Scientist: The target is a phosphopantetheine-binding protein from Amycolatopsis: MPDRACPIGDYGRHRLPVNGFVMVAAGRLVYRRAMFSLSADEVESRIKRILVEDAYLDLPVDSIRASDGLAVDLGLDSLGFTELRVQCERQFATKIPDEQFNSVRFHSVGSVRDLILELHR

The starting nanobody, numbered sequentially along its chain, is: QVQLQESGGGLVQAGGSLRLSCKASGIIIRDYVMTWYRQAPGKERELVALILPAGLTATVDSVKGRFTISRDNVQNTVYLEMNNLKPEDTAVYYCNADNPFSGANYWGQGTQVTVSS

The predicted pose of the binder on its target:
């Protein structure tokens, strides 16, 4: 089944008639990207809180810098990376494709911030 | 049973202000993308503003600087503060809750906003 041009675009009970803003899981229209921009500072701030609150990094949130390496400076392990990905997807309402879940895009707080901004453009 | 109940609509003079509320029961709004839509007679429903689970917000250009979305996770309520209202803002305003991962999507019944010149 391909991701339909509007995969939840029929008028089922859990969706409203398609009027340009239908949200769907993976490969879906979540938002009209041209209408919105997220604040880089707010995204960065939220990622830092995810690291402390949801990935249980034992650091004060205000000590974390965008340039800090997630593995090498902050000590994030494979479970922590998975939790970071899941929480980013949930909290920013976007799917992070498997090909973007790699050591280049997830090397620092800043690189994850930039990825989130790209996915919302 | 999930319910979204909008309130705060009414008749207001151009240039005036209103604050809409959307009280949710049966869900925890922090886990949802909460969105205000509006629909004027004879027009398609359009997105006005949204707030992400992360708390970040966005508004469409036509209301930018005039409308502000916010939420209170303790009261489980989303707000739309509307300032400097114009006759073209006249519409039924709808609250929507969407979880893009579970597919859960809920709508309120709407509240009428009428802006007179």
């Amino acid at each position: 089944m391909p991701d339909r041009a509007c995969p939840i675009g029929d008028y089922g009970r859990h969706r409203l008639p398609v009027n340009g803003f239908v949200m769907v899981a993976a490969g879906r229209l979540v938002y009209r990207r041209a209408m919105f921009s997220l604040s880089a500072d707010e995204v960065e701030s939220r990622i830092k809180r995810i690291l402390v609150e949801d990935a249980y990094l034992d650091l004060p949130v205000d000590s974390i810098r965008a340039s800090d390496g997630l593995a090498v400076d902050l000590g994030l392990d494979s479970l922590g990376f998975t939790e970071l990905r899941v929480q980013c997807e949930r909290q920013f309402a976007t799917k992070i494709p498997d090909e973007q879940f790699n050591s280049v895009r997830f090397h620092s707080v800043g690189s994850v911030r930039d990825l989130i901004l790209e996915l919302h453009r | 049973q999930v319910q979204l109940q909008e309130s705060g609509g009414g008749l207001v003079q151009a240039g005036g202000s209103l604050r809409l509320s959307c009280k949710a029961s049966g869900i925890i709004i922090r886990d949802y993308v909460m969105t205000w839509y509006r629909q004027a007679p004879g027009k398609e429903r359009e997105l006005v503003a949204l707030i992400l689970p992360a708390g970040l917000t966005a508004t469409v250009d036509s209301v930018k600087g005039r409308f502000t979305i916010s939420r209170d996770n303790v009261q489980n309520t989303v707000y739309l503060e509307m300032n400097n209202l114009k006759p073209e803002d006249t519409a039924v305003y709808y609250c929507n809750a969407d979880n893009p991962f579970s597919g859960a999507n809920y709508w309120g019944q709407g509240t009428q906003v009428t802006v007179s010149s």

All structures and binding outcomes here are computed predictions, not measurements.

What does p.Asp98Trp do in the binder's CDR3?

Colleague: It is strongly disfavored by the calculation. Asp98 has no steady contact with the target, and with tryptophan there is no reliable pose. Lost contacts don't explain that, though a large ring replacing a small acid may disturb the loop.

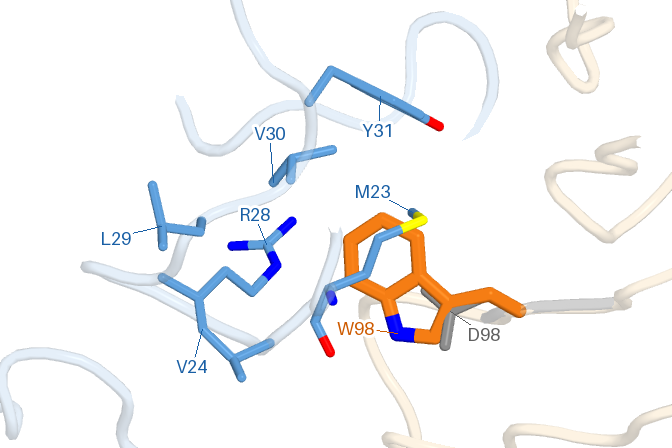
The p.Asp98Trp mutant overlaid on the reference pose near target Arg28 and Tyr31, with the old side chain gray, the new one orange and target residues blue. Here and below, any dashes link polar atoms that lie close in one sampled model; the text goes by what most predictions agree on, which may be fewer bonds.

Scientist: And p.Leu50Arg in CDR2, together with p.Asp98Arg?

Colleague: That mutant is predicted to bind far more weakly. Leu50 lies against the target's Tyr31 and Phe36, and the mutant has no dependable placement. A positive charge seems ill suited to that aromatic patch, but Asp98 also has its charge reversed, so either substitution could be responsible.

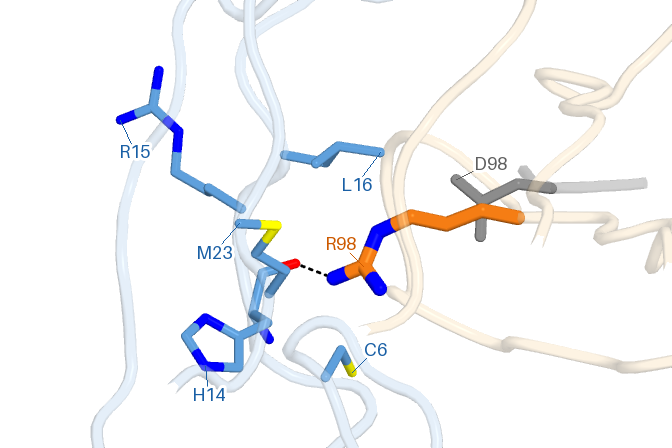
The p.Asp98Arg substitution with target His14, Arg15 and Leu16.

Scientist: What about p.Leu50Ile with p.Leu56Ile, both in CDR2?

Colleague: The pair is predicted to be harmless, with no real gain. Ile50 still meets the target's Tyr31 and Phe36. Ile56 keeps Glu42, Val43 and Phe92 but lets go of Leu38, while the binder's Ala54 gains a backbone hydrogen bond to target Arg46. Similar size and hydrophobicity probably make the swaps tolerable. The starting design remains the reference.

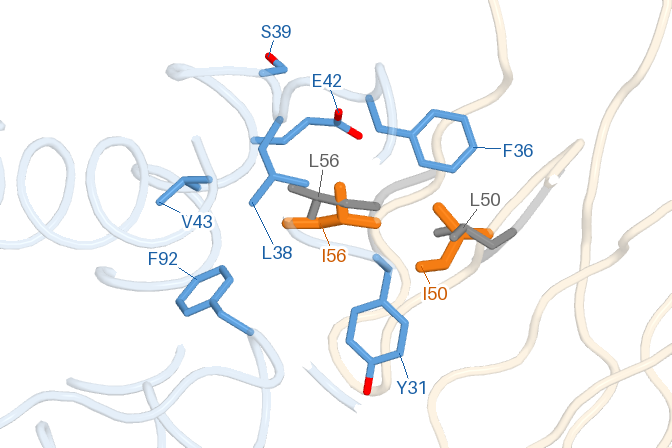
The p.Leu50Ile and p.Leu56Ile substitutions among target Tyr31, Phe36, Leu38, Val43 and Phe92.

Scientist: How does p.Ala54Ile fare in the same loop?

Colleague: The calculation heavily disfavors it. Ala54 nestles against the target's Arg46, Gln91 and Phe92, and its backbone hydrogen-bonds to that of Gln91. With isoleucine, the complex cannot be modelled with confidence. I infer that so close an approach leaves no room for a branched side chain.

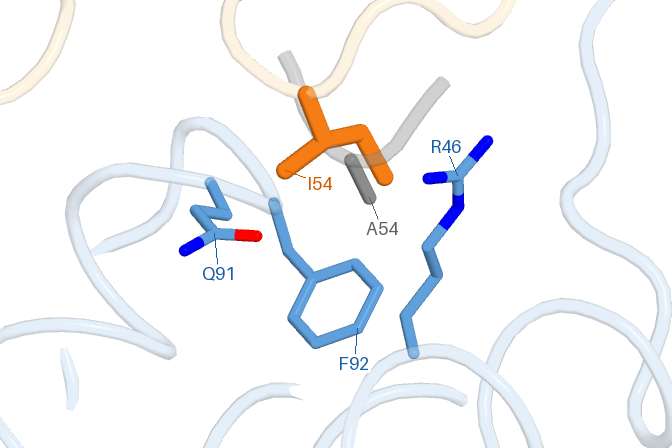
The p.Ala54Ile substitution beside target Arg46, Gln91 and Phe92.

Scientist: In CDR3, what comes of p.Pro100Ile with p.Gly103Pro?

Colleague: Predicted binding is about the same. Pro100 touches the target's Arg28 and Ala93, with a backbone hydrogen bond to Arg28. In a shifted pose, Ile100 gives up Arg28 and rests on Ala93 and Thr94, while the binder's Ala54 gains a backbone hydrogen bond to target Arg46. Position 103 has no lasting contact before or after. Gains and losses may cancel, and the reference stays.

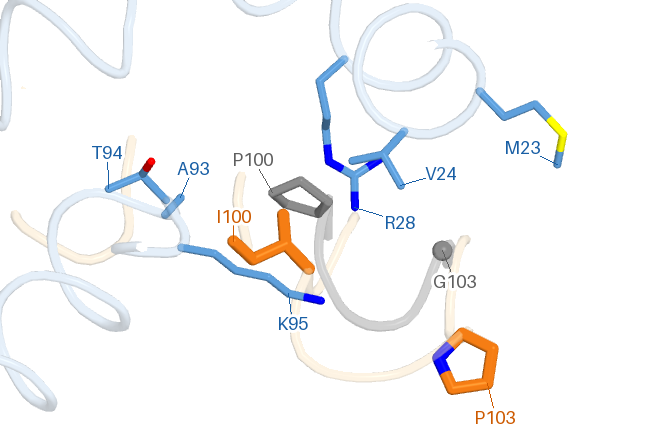
The p.Pro100Ile and p.Gly103Pro substitutions with target Arg28, Ala93, Thr94 and Lys95.

Scientist: Suppose p.Pro100Ile comes with p.Ala54Gly instead?

Colleague: This mutant is predicted to bind far more tightly, and it becomes the reference. Gly54 keeps the backbone bond to target Gln91 and adds one to Arg46, which the binder's Leu56 now touches too. Ile100 again lies on the target's Ala93 and Thr94. As the pose moves, binder Val33 and Leu50 leave Tyr31, and Pro53 leaves Gln91. Dropping the methyl group may let CDR2 settle more comfortably, but neither substitution appears alone, so the credit belongs to the pair.

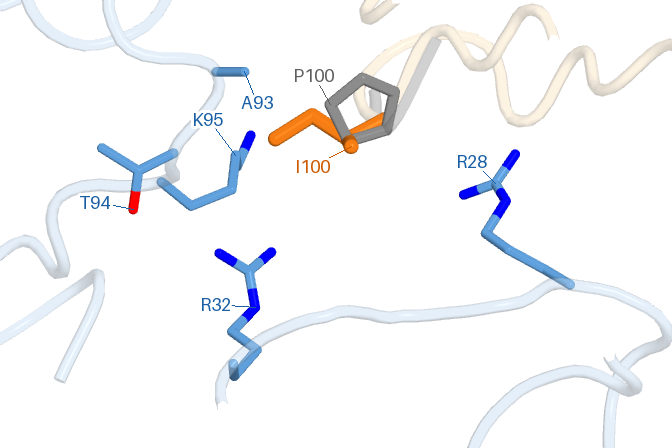
The p.Pro100Ile substitution near target Arg28, Ala93 and Thr94, with the old binder overlaid on the new pose.

Scientist: What does p.Ala58Val in CDR2 do on that background?

Colleague: It is predicted to be helpful, and it carries forward into the reference. Ala58 touches the target's Phe36, whereas Val58 reaches Ala34 and Leu38. The binder repositions, bringing its framework Leu47 onto target Val30, its Leu50 back onto Tyr31 and its Leu52 onto Met35. A slightly larger hydrophobic group seems to seat this face better along the target's helix.

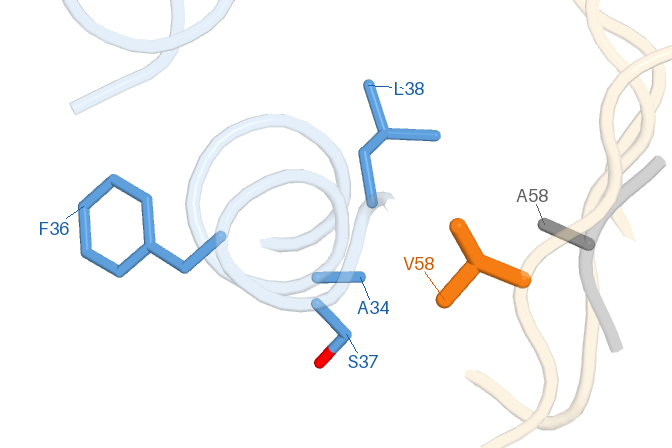
The p.Ala58Val substitution with target Ala34, Phe36 and Leu38.

Scientist: And p.Gly54Asn?

Colleague: Much weaker binding is predicted. Gly54 holds the backbone bond to target Gln91, and asparagine leaves no trustworthy pose. As with isoleucine, the added bulk probably obstructs the meeting of the two backbones.

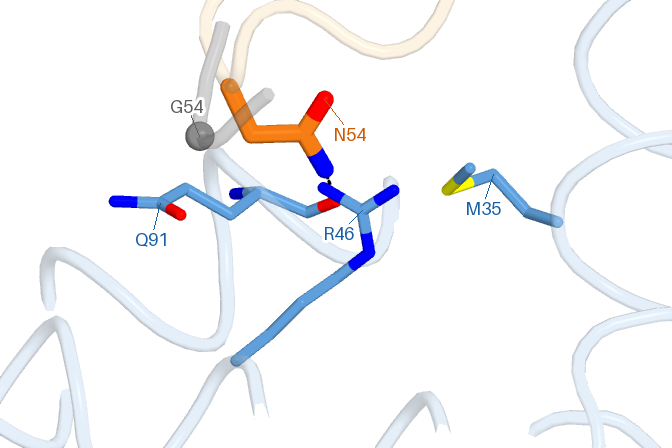
The p.Gly54Asn substitution with target Met35, Arg46 and Gln91.

Scientist: How about p.Leu50Ser together with p.Ile100Val?

Colleague: Together they are predicted to be very harmful. Leu50 covers the target's Tyr31 and Met35, but serine makes no steady contact. Val100 keeps target Ala93 and loses Thr94. The pose shifts, with binder Leu47 trading Val30 and Ala34 for Met35, and binder Tyr37 meeting Tyr31. Both substitutions remove hydrophobic surface, a plausible cause, though their shares can't be separated.

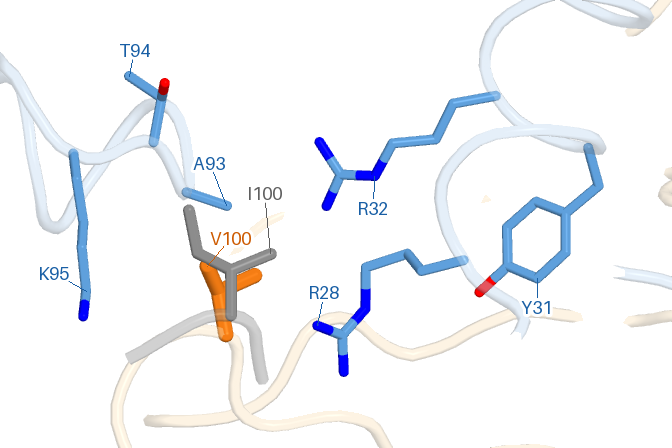
The p.Ile100Val substitution near target Tyr31, Ala93 and Thr94.

Scientist: What happens with p.Arg30Ser in CDR1?

Colleague: The calculation is essentially indifferent, so the reference keeps its arginine. The binder's Arg30 sits near the target's Arg90, and serine only grazes that residue in a shifted pose. Removing a like charge might seem useful, but this repulsion apparently costs little.

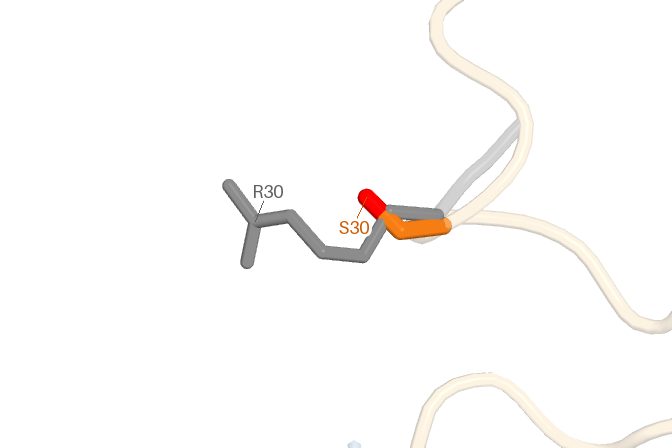
The p.Arg30Ser substitution, with the old binder overlaid on the new pose and no target residue near enough to draw.

Scientist: How does p.Asp98Trp behave in the present reference?

Colleague: It is predicted to bind much more weakly here too. Asp98 now lies against the target's Arg28 and Tyr31, forming a salt bridge with the first and a hydrogen bond with the second. Tryptophan cannot supply that charge, and no credible pose emerges. Since it was also disfavored when Asp98 had no steady partner, its bulk may be the more general problem.

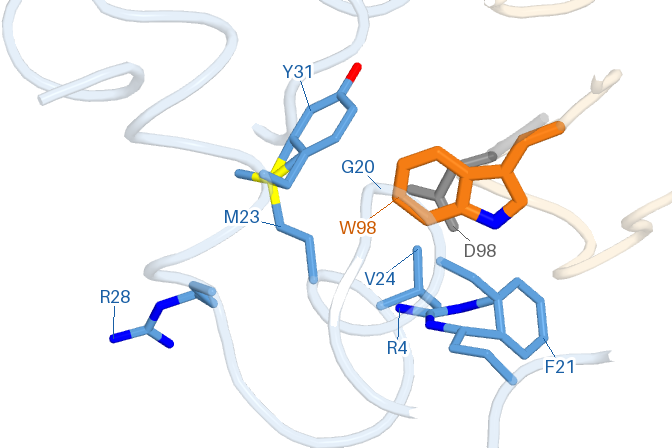
The p.Asp98Trp substitution with target Phe21, Met23, Arg28 and Tyr31.

Scientist: What about an acid in CDR2, p.Gly54Glu?

Colleague: That is sharply disfavored by the calculation. Glutamate could in principle pair with the target's nearby Arg46, yet the pose built around Gly54's backbone bond to Gln91 gives way to an uncertain one. Hydrophobic, polar and acidic replacements all fare alike, which points to size or backbone geometry.

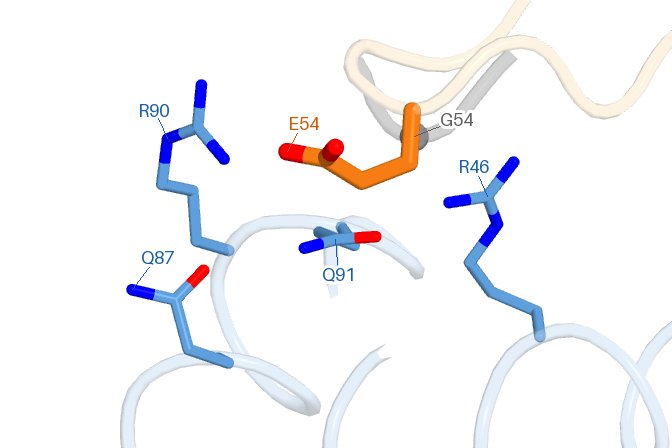
The p.Gly54Glu mutant overlaid on the reference pose near target Arg46, Arg90 and Gln91.

Scientist: And combining p.Arg30Ser with p.Asp98Trp?

Colleague: The predicted harm is large. The mutant has no convincing placement, so Asp98's links to target Arg28 and Tyr31 have no clear replacement. Serine alone changes little and tryptophan alone is strongly disfavored, so tryptophan is the likely cause.

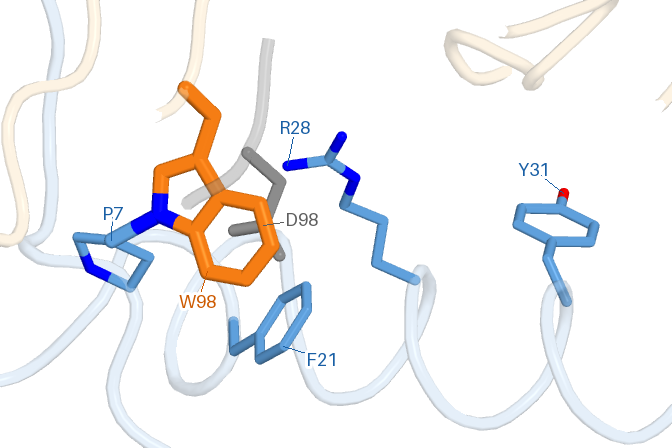
The p.Asp98Trp substitution with target Pro7, Phe21, Arg28 and Tyr31.

Scientist: What if p.Asp98Trp is paired with p.Ile28Thr in CDR1?

Colleague: Again the mutant is predicted to bind far more weakly. The binder's Ile28 has no steady target contact to lose, and the new pose is unreliable. Tryptophan at 98 would suffice to explain this, leaving threonine's own effect unknown.

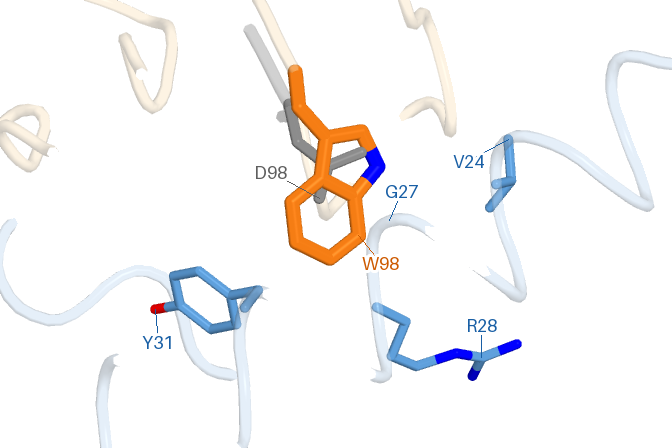
The p.Asp98Trp substitution with target Val24, Gly27, Arg28 and Tyr31.

Scientist: What does p.Asn99Gln do in CDR3?

Colleague: The calculation favors it, making this mutant the reference. Asn99 only brushes the target's Arg28, and the longer Gln99 has no steady contact at all. In the adjusted pose, binder Ile100 gains target Tyr31, while Leu47 loses its contact and Asp98 its hydrogen bond with that residue. Binder Leu52 also leaves target Leu38. These contacts don't clearly explain the gain, which may come indirectly through loop shape.

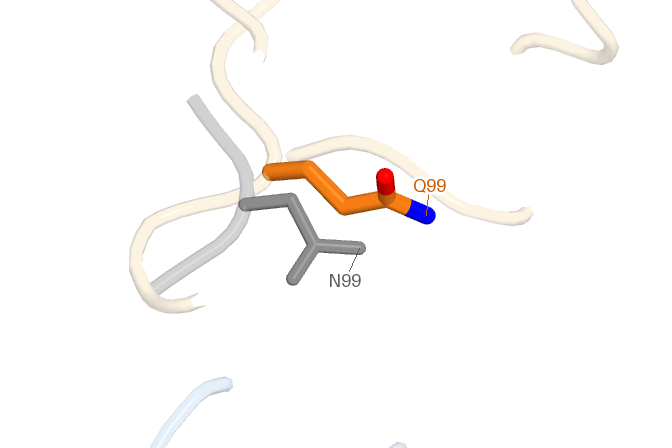
The p.Asn99Gln substitution, with no target residue near enough to draw.

Scientist: And p.Leu50Asn with p.Leu56Tyr?

Colleague: They are predicted to be highly harmful. Leu50 lies on the target's Tyr31 and Met35, and Leu56 fits among Leu38, Glu42, Val43, Arg46 and Phe92. The mutant yields no dependable complex. Asparagine may be too polar for the first site or tyrosine too large for the second, and both could be true.

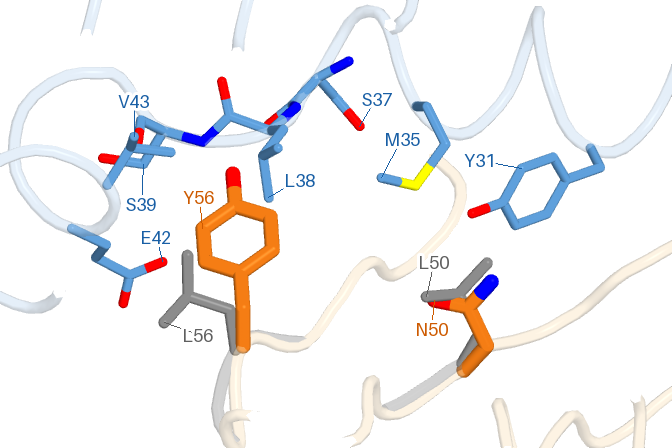
The p.Leu50Asn and p.Leu56Tyr mutant overlaid on the reference pose near target Tyr31, Met35, Leu38 and Val43.

Scientist: How does p.Gly103Leu fare in CDR3?

Colleague: It is strongly disfavored by the calculation. Gly103 has no steady contact, and leucine just skims the target's Arg13. The pose moves, with binder Val33 gaining Tyr31 and Val58 losing Leu38. Those small changes hardly account for the drop. Leucine may alter the loop, although the earlier mutant containing proline here was tolerated.

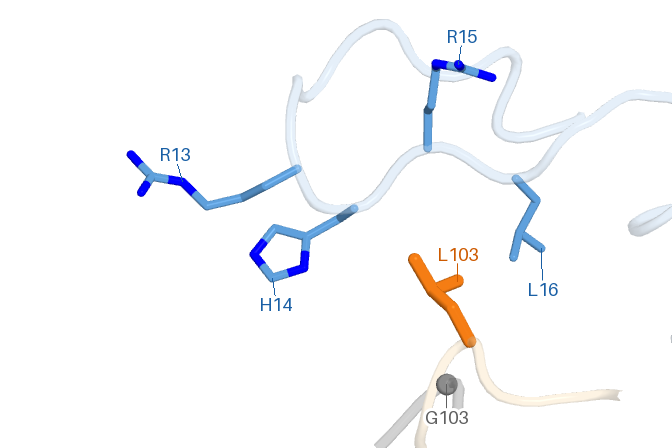
The p.Gly103Leu substitution near target Arg13, His14, Arg15 and Leu16.

Scientist: Which design comes out best overall?

Colleague: The one carrying p.Ala54Gly, p.Ala58Val, p.Asn99Gln and p.Pro100Ile. It has a confidently modelled interface and is predicted to bind far more tightly than the start.

Its sequence is: QVQLQESGGGLVQAGGSLRLSCKASGIIIRDYVMTWYRQAPGKERELVALILPGGLTVTVDSVKGRFTISRDNVQNTVYLEMNNLKPEDTAVYYCNADQIFSGANYWGQGTQVTVSS

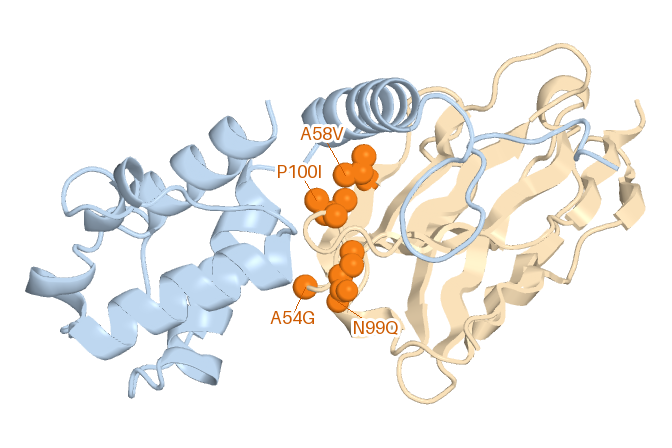
The final complex, with the target pale blue, the binder pale orange and the side chains that differ from the start as orange spheres.

Scientist: So what does this target want from a binder?

Colleague: The predictions favor medium-sized hydrophobic side chains at binder positions 47, 50, 52, 56 and 58, covering the target's surface from Val30 to Val43, along with Phe92. Valine is preferred to alanine at 58, and isoleucines at 50 and 56 are tolerated in the starting design. Position 54 should be tiny, with glycine in the best design, so its backbone can bond to target Gln91.

In CDR3, the favored arrangement has Ile100 against target Tyr31 with its backbone bonded to Arg28, Phe101 over the target's Ala93 to Lys95, and glutamine at 99. The predictions argue against anything larger than alanine at 54, tryptophan at 98 and leucine at 103. Polar or charged residues at 50 and tyrosine at 56 also look risky, though those appear only alongside other substitutions.